Scientist: The target is a bacterial ASCH domain-containing protein: MTIWESGRESKLLDDIIAGRKTVEGRLKRGKFAQYCVGDIIKLRRDIRDQDGVLCDGELDQARVKIVVIREYPNFLSLCQAEGYRRVIPHAASVVEAADEYNKYYSTNEQVDCGVLAVEIRTVHC

The starting design is a 66-residue minibinder: QSLLEQAFKVIEEIIAKAQMSKEKLKIAKKRFKSGAKKSKKSLKTLLQNLKEDPDDMLQMFLGWVQ

Backbone model:
Amino acid sequence: MTIWESGRESKLLDDIIAGRKTVEGRLKRGKFAQYCVGDIIKLRRDIRDQDGVLCDGELDQARVKIVVIREYPNFLSLCQAEGYRRVIPHAASVVEAADEYNKYYSTNEQVDCGVLAVEIRTVHC
Amino acid sequence: QSLLEQAFKVIEEIIAKAQMSKEKLKIAKKRFKSGAKKSKKSLKTLLQNLKEDPDDMLQMFLGWVQ
Repeated sequence: MTIWESGRESKLLDDIIAGRKTVEGRLKRGKFAQYCVGDIIKLRRDIRDQDGVLCDGELDQARVKIVVIREYPNFLSLCQAEGYRRVIPHAASVVEAADEYNKYYSTNEQVDCGVLAVEIRTVHC
Repeated sequence: QSLLEQAFKVIEEIIAKAQMSKEKLKIAKKRFKSGAKKSKKSLKTLLQNLKEDPDDMLQMFLGWVQ
């Protein structure tokens, strides 16, 4: 079991805590390729000053356990299979949800690495 | 090369890969430098975090939502 630390924008963190967002999309590379079922992620709440500068944030505001990891060839297929609202709760369509990732990750990156649906569950105490 | 220059190169690679504008690159560099001055973490630690988690960098500096 590995304990990771990562930040989330405050609205996304609230979506996770409320159970609206239960799946996170990631490229299968770097630390995400090392994720295992049973791992814990300590989530900090990212907070910005008036200039948009992020300090260290509010550490350890929630914890999630990785309960399932599923692989897909791209973010569109991930959002289709998982149910796009579980991934990007504010999106109005599967295409809109996938576009949240596609504007940052090229088709080639997705083909080369694959993508992961990381299903998470909040952990009490 | 200084640790700050190394961090800027990592940021450049991430922004280029994401096909983001030069304006966003300038913002990301400025926010990293300012954030590093406010952080309790060393610059070496912050550089390592950038290398290990470039997606966290995008969220931290540009407000990108996942």

Where does it sit?

Colleague: Its fourth helix and tail lie against target residues including Phe32, Arg48, Leu54, Tyr104 and Tyr105, while its second helix meets the target's strands around Asp49 and Val53. All structures and outcomes here are computed predictions about the interface, not measurements.

Scientist: What does S34A do? The binder's Ser34, in the second helix, rests on target Val53.

Colleague: The modelled interface improves, making this candidate the incumbent, the design that further changes build on. Alanine keeps the contact, and its methyl probably suits the nonpolar valine better.

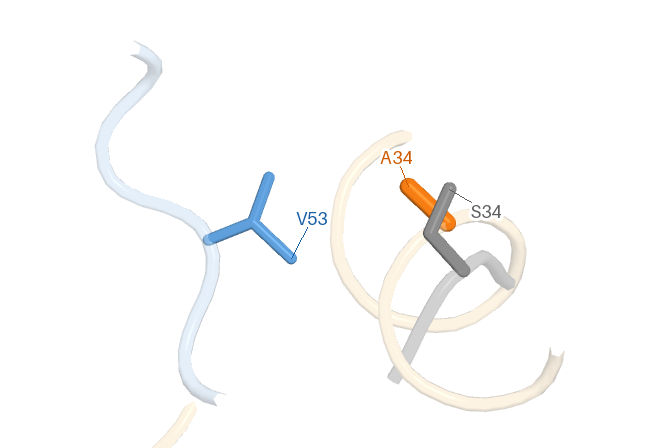
S34A beside target Val53, with the old side chain gray, the new one orange and target residues blue. The close-ups each come from a single predicted structure, whose polar contacts are dashed; a bond that most other predictions lack is treated as absent in the text.

Scientist: And V65P? Val65, in the binder's tail, touches target Arg8.

Colleague: The modelled interface deteriorates, so valine stays. Proline reaches target Glu100, Tyr101 and Tyr104, but binder Gln66 loses its backbone hydrogen bond to target Arg26, perhaps outweighing that gain here.

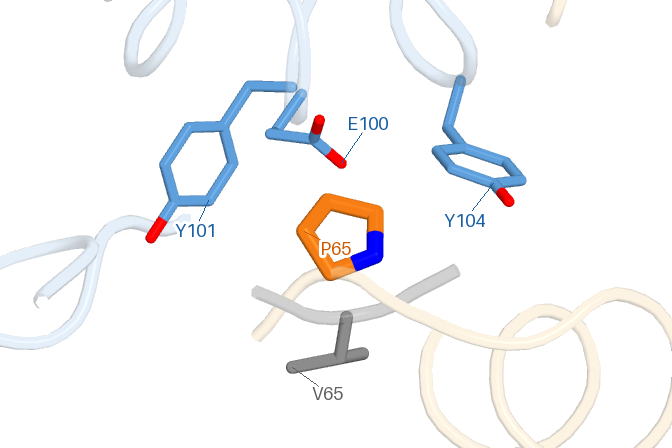
V65P near target Glu100, Tyr101 and Tyr104, with the old binder laid onto the new pose.

Scientist: What about V65E at that same Arg8 contact?

Colleague: The modelled interface deteriorates. This candidate cannot be placed reliably, so there are no contacts to explain why.

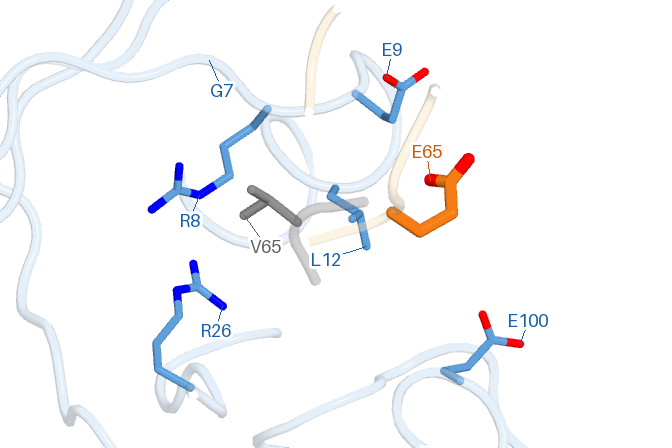
V65E laid onto the earlier pose, near target Arg8, Glu9 and Glu100.

Scientist: W64A removes a tail tryptophan lying against target Tyr104 and Tyr105.

Colleague: That improves the modelled interface and is kept. Alanine still touches Tyr104, and the backbones of binder Lys17 and Leu62 gain hydrogen bonds to target Ser106 and Tyr104, respectively. Less bulk may let them settle closer.

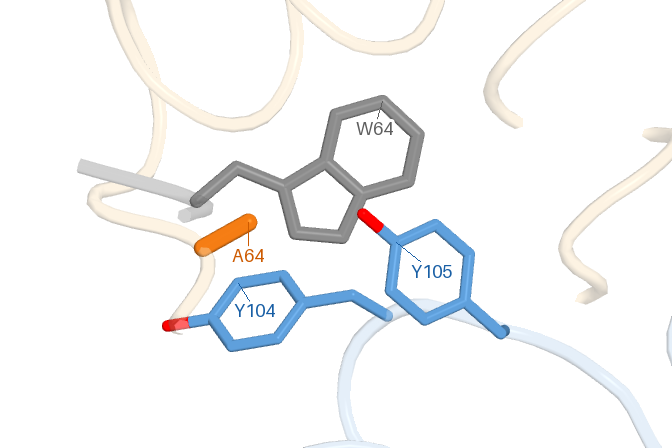
W64A beside target Tyr104 and Tyr105.

Scientist: How about F61Y+V65P? Binder Phe61 grazes target Arg48, and Val65 now touches target Leu12, Glu100 and Tyr101.

Colleague: The modelled interface improves greatly, and both changes join the incumbent. Tyr61 meets target Val53, Pro65 lies against target Glu100, Tyr101 and Tyr104, and binder Met60 gains a backbone-to-backbone hydrogen bond with target Leu54. Neither change alone earns the credit; proline's earlier result suggests its neighbours matter.

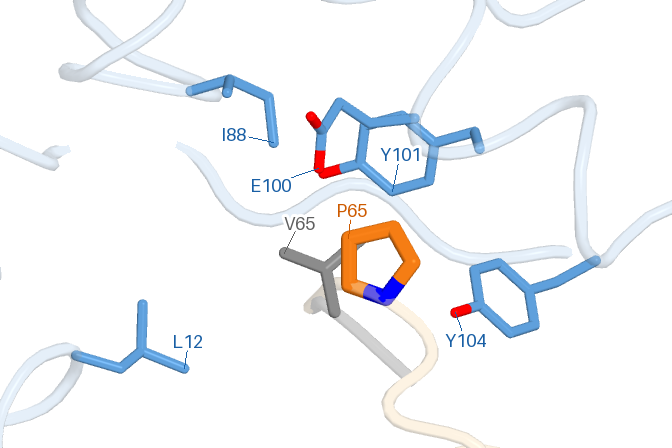
V65P among target Leu12, Glu100, Tyr101 and Tyr104.

Scientist: Take Q19G+P65S. The binder's loop residue Gln19 touches target Ser106, and Pro65 has those same helix contacts.

Colleague: The modelled interface deteriorates sharply. Glycine hardly reaches Ser106, while serine hydrogen-bonds to target Glu100 but leaves Tyr104. Both changes may loosen their loops.

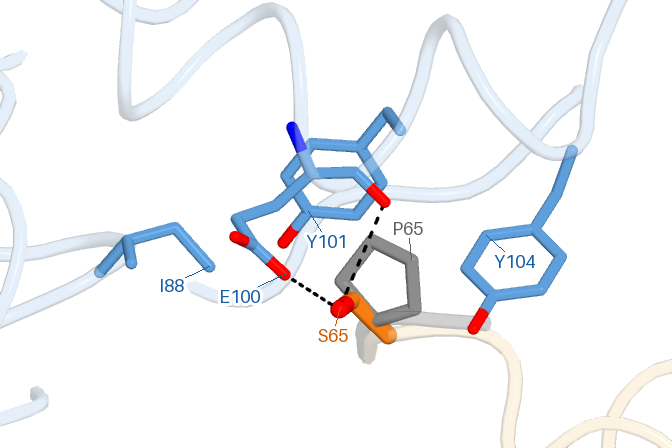
P65S near target Glu100, Tyr101 and Tyr104.

Scientist: And A18I? Ala18, in the binder's first helix, only brushes target Tyr104, Ser106 and Glu109.

Colleague: A large deterioration of the modelled interface follows. Isoleucine contacts Tyr104, but binder Lys17 and Gln19 lose target Ser106, suggesting the larger side chain pushes them away.

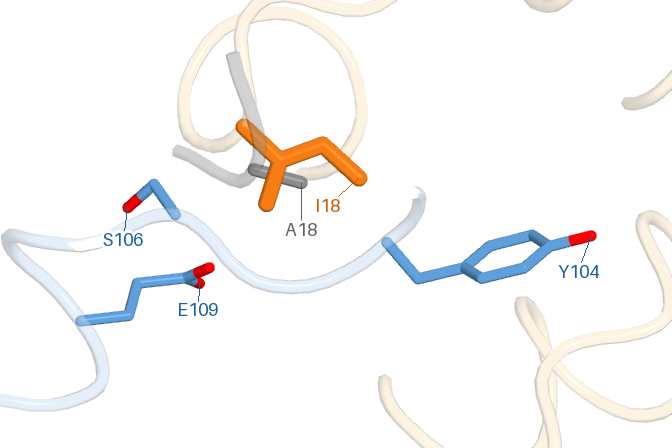
A18I beside target Tyr104, Ser106 and Glu109.

Scientist: What of P65A alone, where proline touches target Glu100, Tyr101 and Tyr104?

Colleague: The modelled interface deteriorates greatly. Like serine, alanine loses Tyr104, and the backbone pairing with target Leu54 disappears. In this incumbent, proline's ring probably supplies both packing and shape.

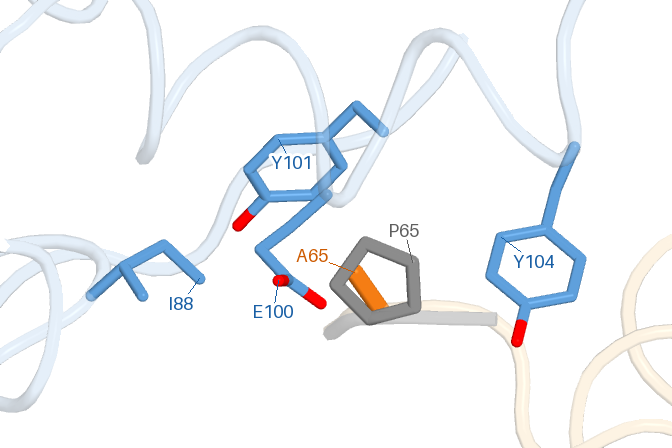
P65A near target Glu100, Tyr101 and Tyr104.

Scientist: Consider Q59S+L62I in the fourth helix. The backbones of binder Gln59 and Leu62 hydrogen-bond to target Arg48 and Tyr104, respectively.

Colleague: Together they make the modelled interface much worse. Ser59 keeps its bond, while Ile62 touches Tyr104 without one. Isoleucine's branching near the backbone may be responsible, though the changes are not separated.

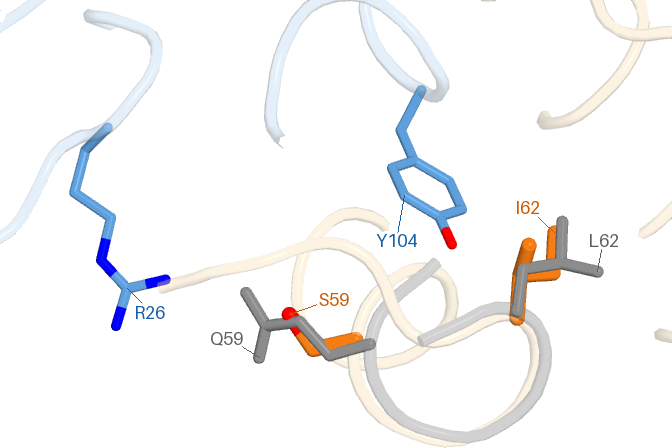
Q59S+L62I with target Arg26 and Tyr104.

Scientist: And D55L? In that helix, binder Asp55 forms a salt bridge with target Arg29 and touches Phe32.

Colleague: The modelled interface deteriorates steeply. Leucine touches both residues but cannot pair with arginine's charge, which is the likely cost.

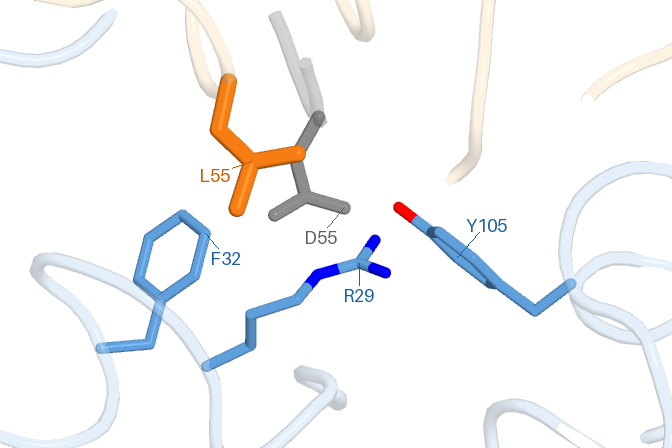
D55L beside target Arg29, Phe32 and Tyr105.

Scientist: What about P65W+Q66Y? Binder Pro65 rests on the target helix; Gln66 touches target Leu12 and Arg26, its backbone bonding to Lys21 and Gly25.

Colleague: Here the modelled interface deteriorates greatly. The pose shifts, with Trp65 at target Ser6 and Arg8, and Tyr66 taking over Glu100 and Tyr101. Two large rings may not fit the previous arrangement.

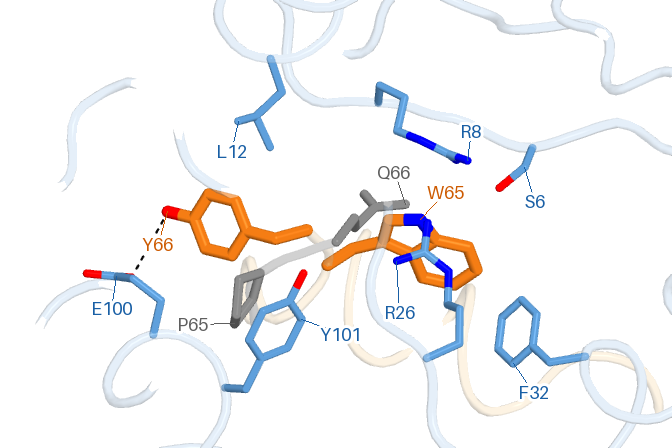
P65W+Q66Y among target Ser6, Arg8, Leu12, Glu100 and Tyr101.

Scientist: How does M60W fare? Binder Met60 lies on target Leu54, and its backbone bonds to both Leu54 and Arg48.

Colleague: The modelled interface deteriorates. Tryptophan spreads over target Leu54, Cys55 and Asp56 but loses the Leu54 backbone pairing, which may matter more than the extra surface.

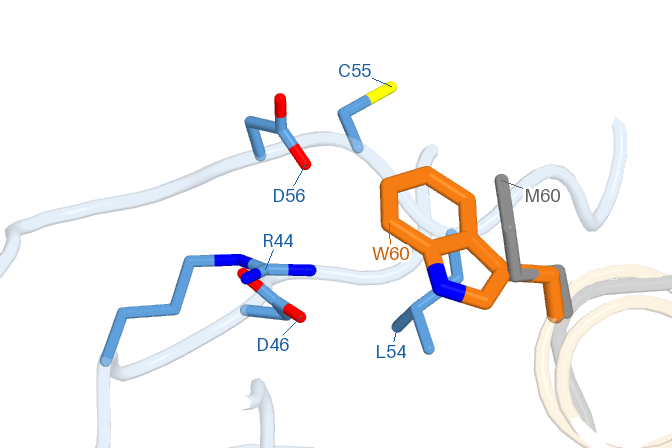
M60W beside target Leu54, Cys55 and Asp56.

Scientist: D53P changes a binder loop aspartate that just grazes target Lys31.

Colleague: The modelled interface is essentially unchanged, so the incumbent stands. Proline meets target Lys31 and Phe32, but binder Gln66 loses its bonds to target Lys21 and Gly25, possibly cancelling the gain.

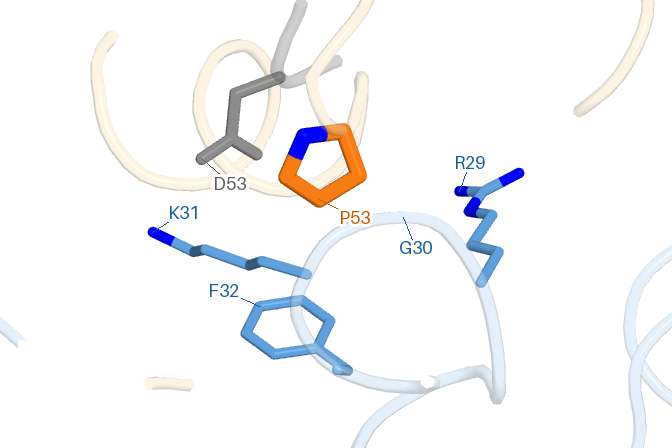
D53P near target Lys31 and Phe32.

Scientist: And Q66I, replacing the terminal glutamine against target Leu12 and Arg26?

Colleague: The modelled interface holds about level, and glutamine stays. Isoleucine keeps those contacts and adds target Arg8 and Glu24, while its backbone trades Gly25 for Tyr101, apparently an even exchange.

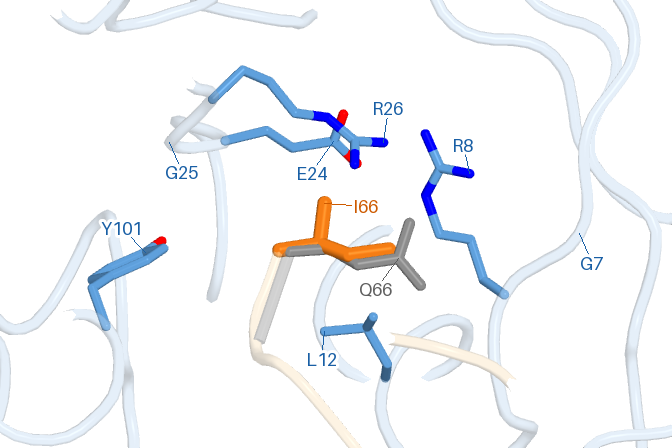
Q66I among target Arg8, Leu12, Glu24, Arg26 and Tyr101.

Scientist: What does A18K+Q59W do? Binder Ala18 skims target Tyr104, Ser106 and Glu109, and Gln59 bonds through its backbone to target Arg48.

Colleague: The modelled interface deteriorates, although lysine forms a salt bridge with Glu109 and tryptophan reaches target Gly7 and Leu54. Lysine also nears the target's positive Arg29, and binder Lys17 and Gln19 again lose Ser106. Crowding at 18 is plausible, but either change could be responsible.

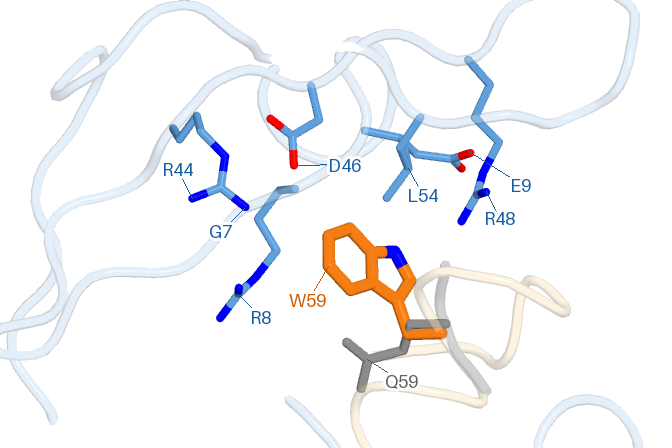
Q59W near target Gly7, Arg48 and Leu54.

Scientist: And M60R, at the methionine that bonds to target Arg48 and Leu54?

Colleague: The modelled interface improves, giving a new incumbent. Arginine preserves both backbone bonds and the Leu54 packing, adding a hydrogen bond to Leu54's backbone and a salt bridge with target Asp56. These likely outweigh repulsion from target Arg44 nearby.

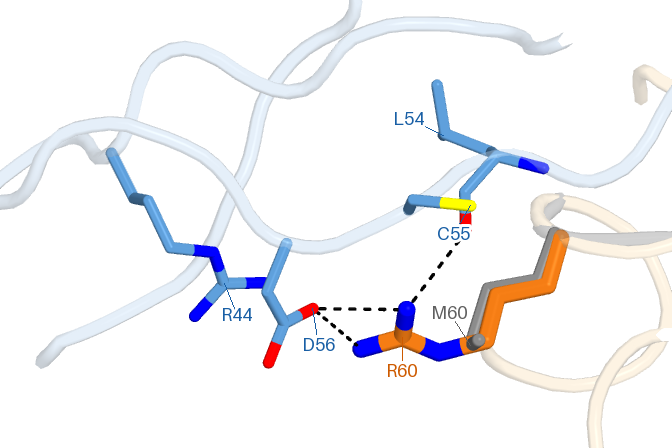
M60R beside target Arg44, Leu54 and Asp56.

Scientist: How about D55W? Binder Asp55 still pairs with target Arg29 and touches Phe32.

Colleague: With this candidate the modelled interface deteriorates. Tryptophan retains Phe32, but that packing apparently cannot replace the lost salt bridge.

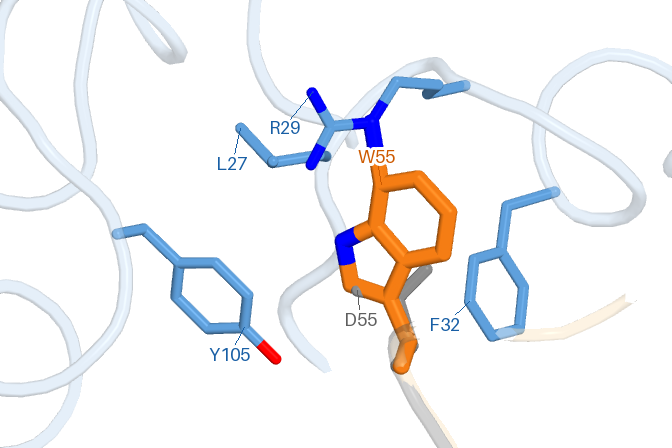
D55W near target Arg29, Phe32 and Tyr105.

Scientist: And D55L on this incumbent, starting from those same contacts?

Colleague: The modelled interface again deteriorates greatly. Leucine lies against target Phe32 and Tyr105, and the missing Arg29 salt bridge remains the probable cause.

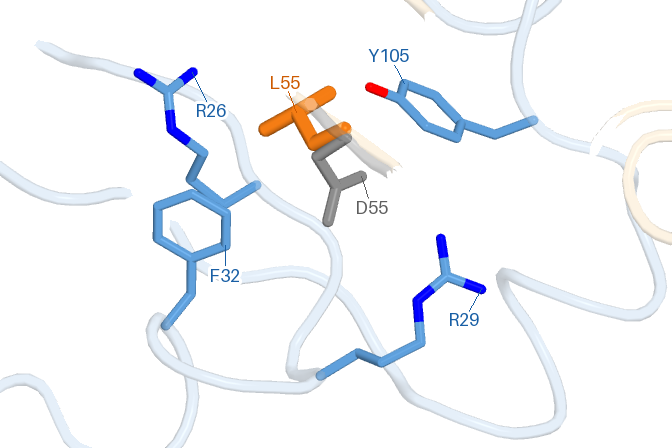
D55L with target Arg29, Phe32 and Tyr105.

Scientist: Which candidate ranks best overall?

Colleague: The one carrying S34A+M60R+F61Y+W64A+V65P, whose interface is confidently predicted and far better than the start's: QSLLEQAFKVIEEIIAKAQMSKEKLKIAKKRFKAGAKKSKKSLKTLLQNLKEDPDDMLQRYLGAPQ

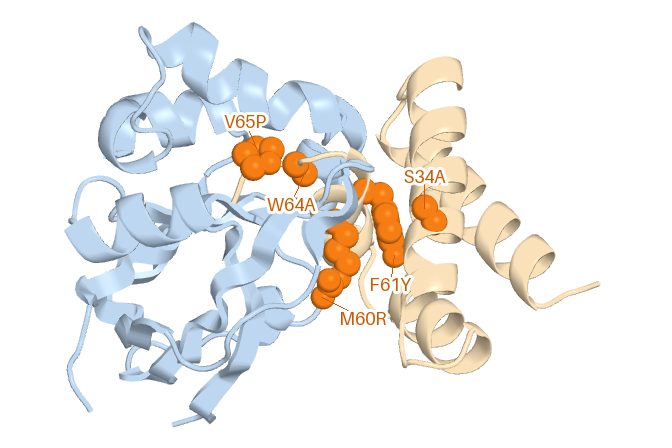
The final complex, with the target pale blue, the binder pale orange and side chains that differ from the start as orange spheres.

Scientist: What does this target want from a binder?

Colleague: The predictions favor an interface carried by the fourth helix and tail. They prefer aspartate at binder position 55, facing target Arg29, and arginine at 60, reaching target Asp56 while its backbone holds Arg48 and Leu54. Against the target's Tyr104 helix, they favor a small residue at 64 and proline at 65, the latter in the company of binder Tyr61 and Ala64. Alanine suits position 34, while 53 tolerates proline and 66 isoleucine.

They disfavor hydrophobic replacements at 55, tryptophan at 60, paired large rings at 65 and 66, and probably bulk at 18. Extra packing seldom helps in these models when it costs an existing salt bridge or backbone hydrogen bond.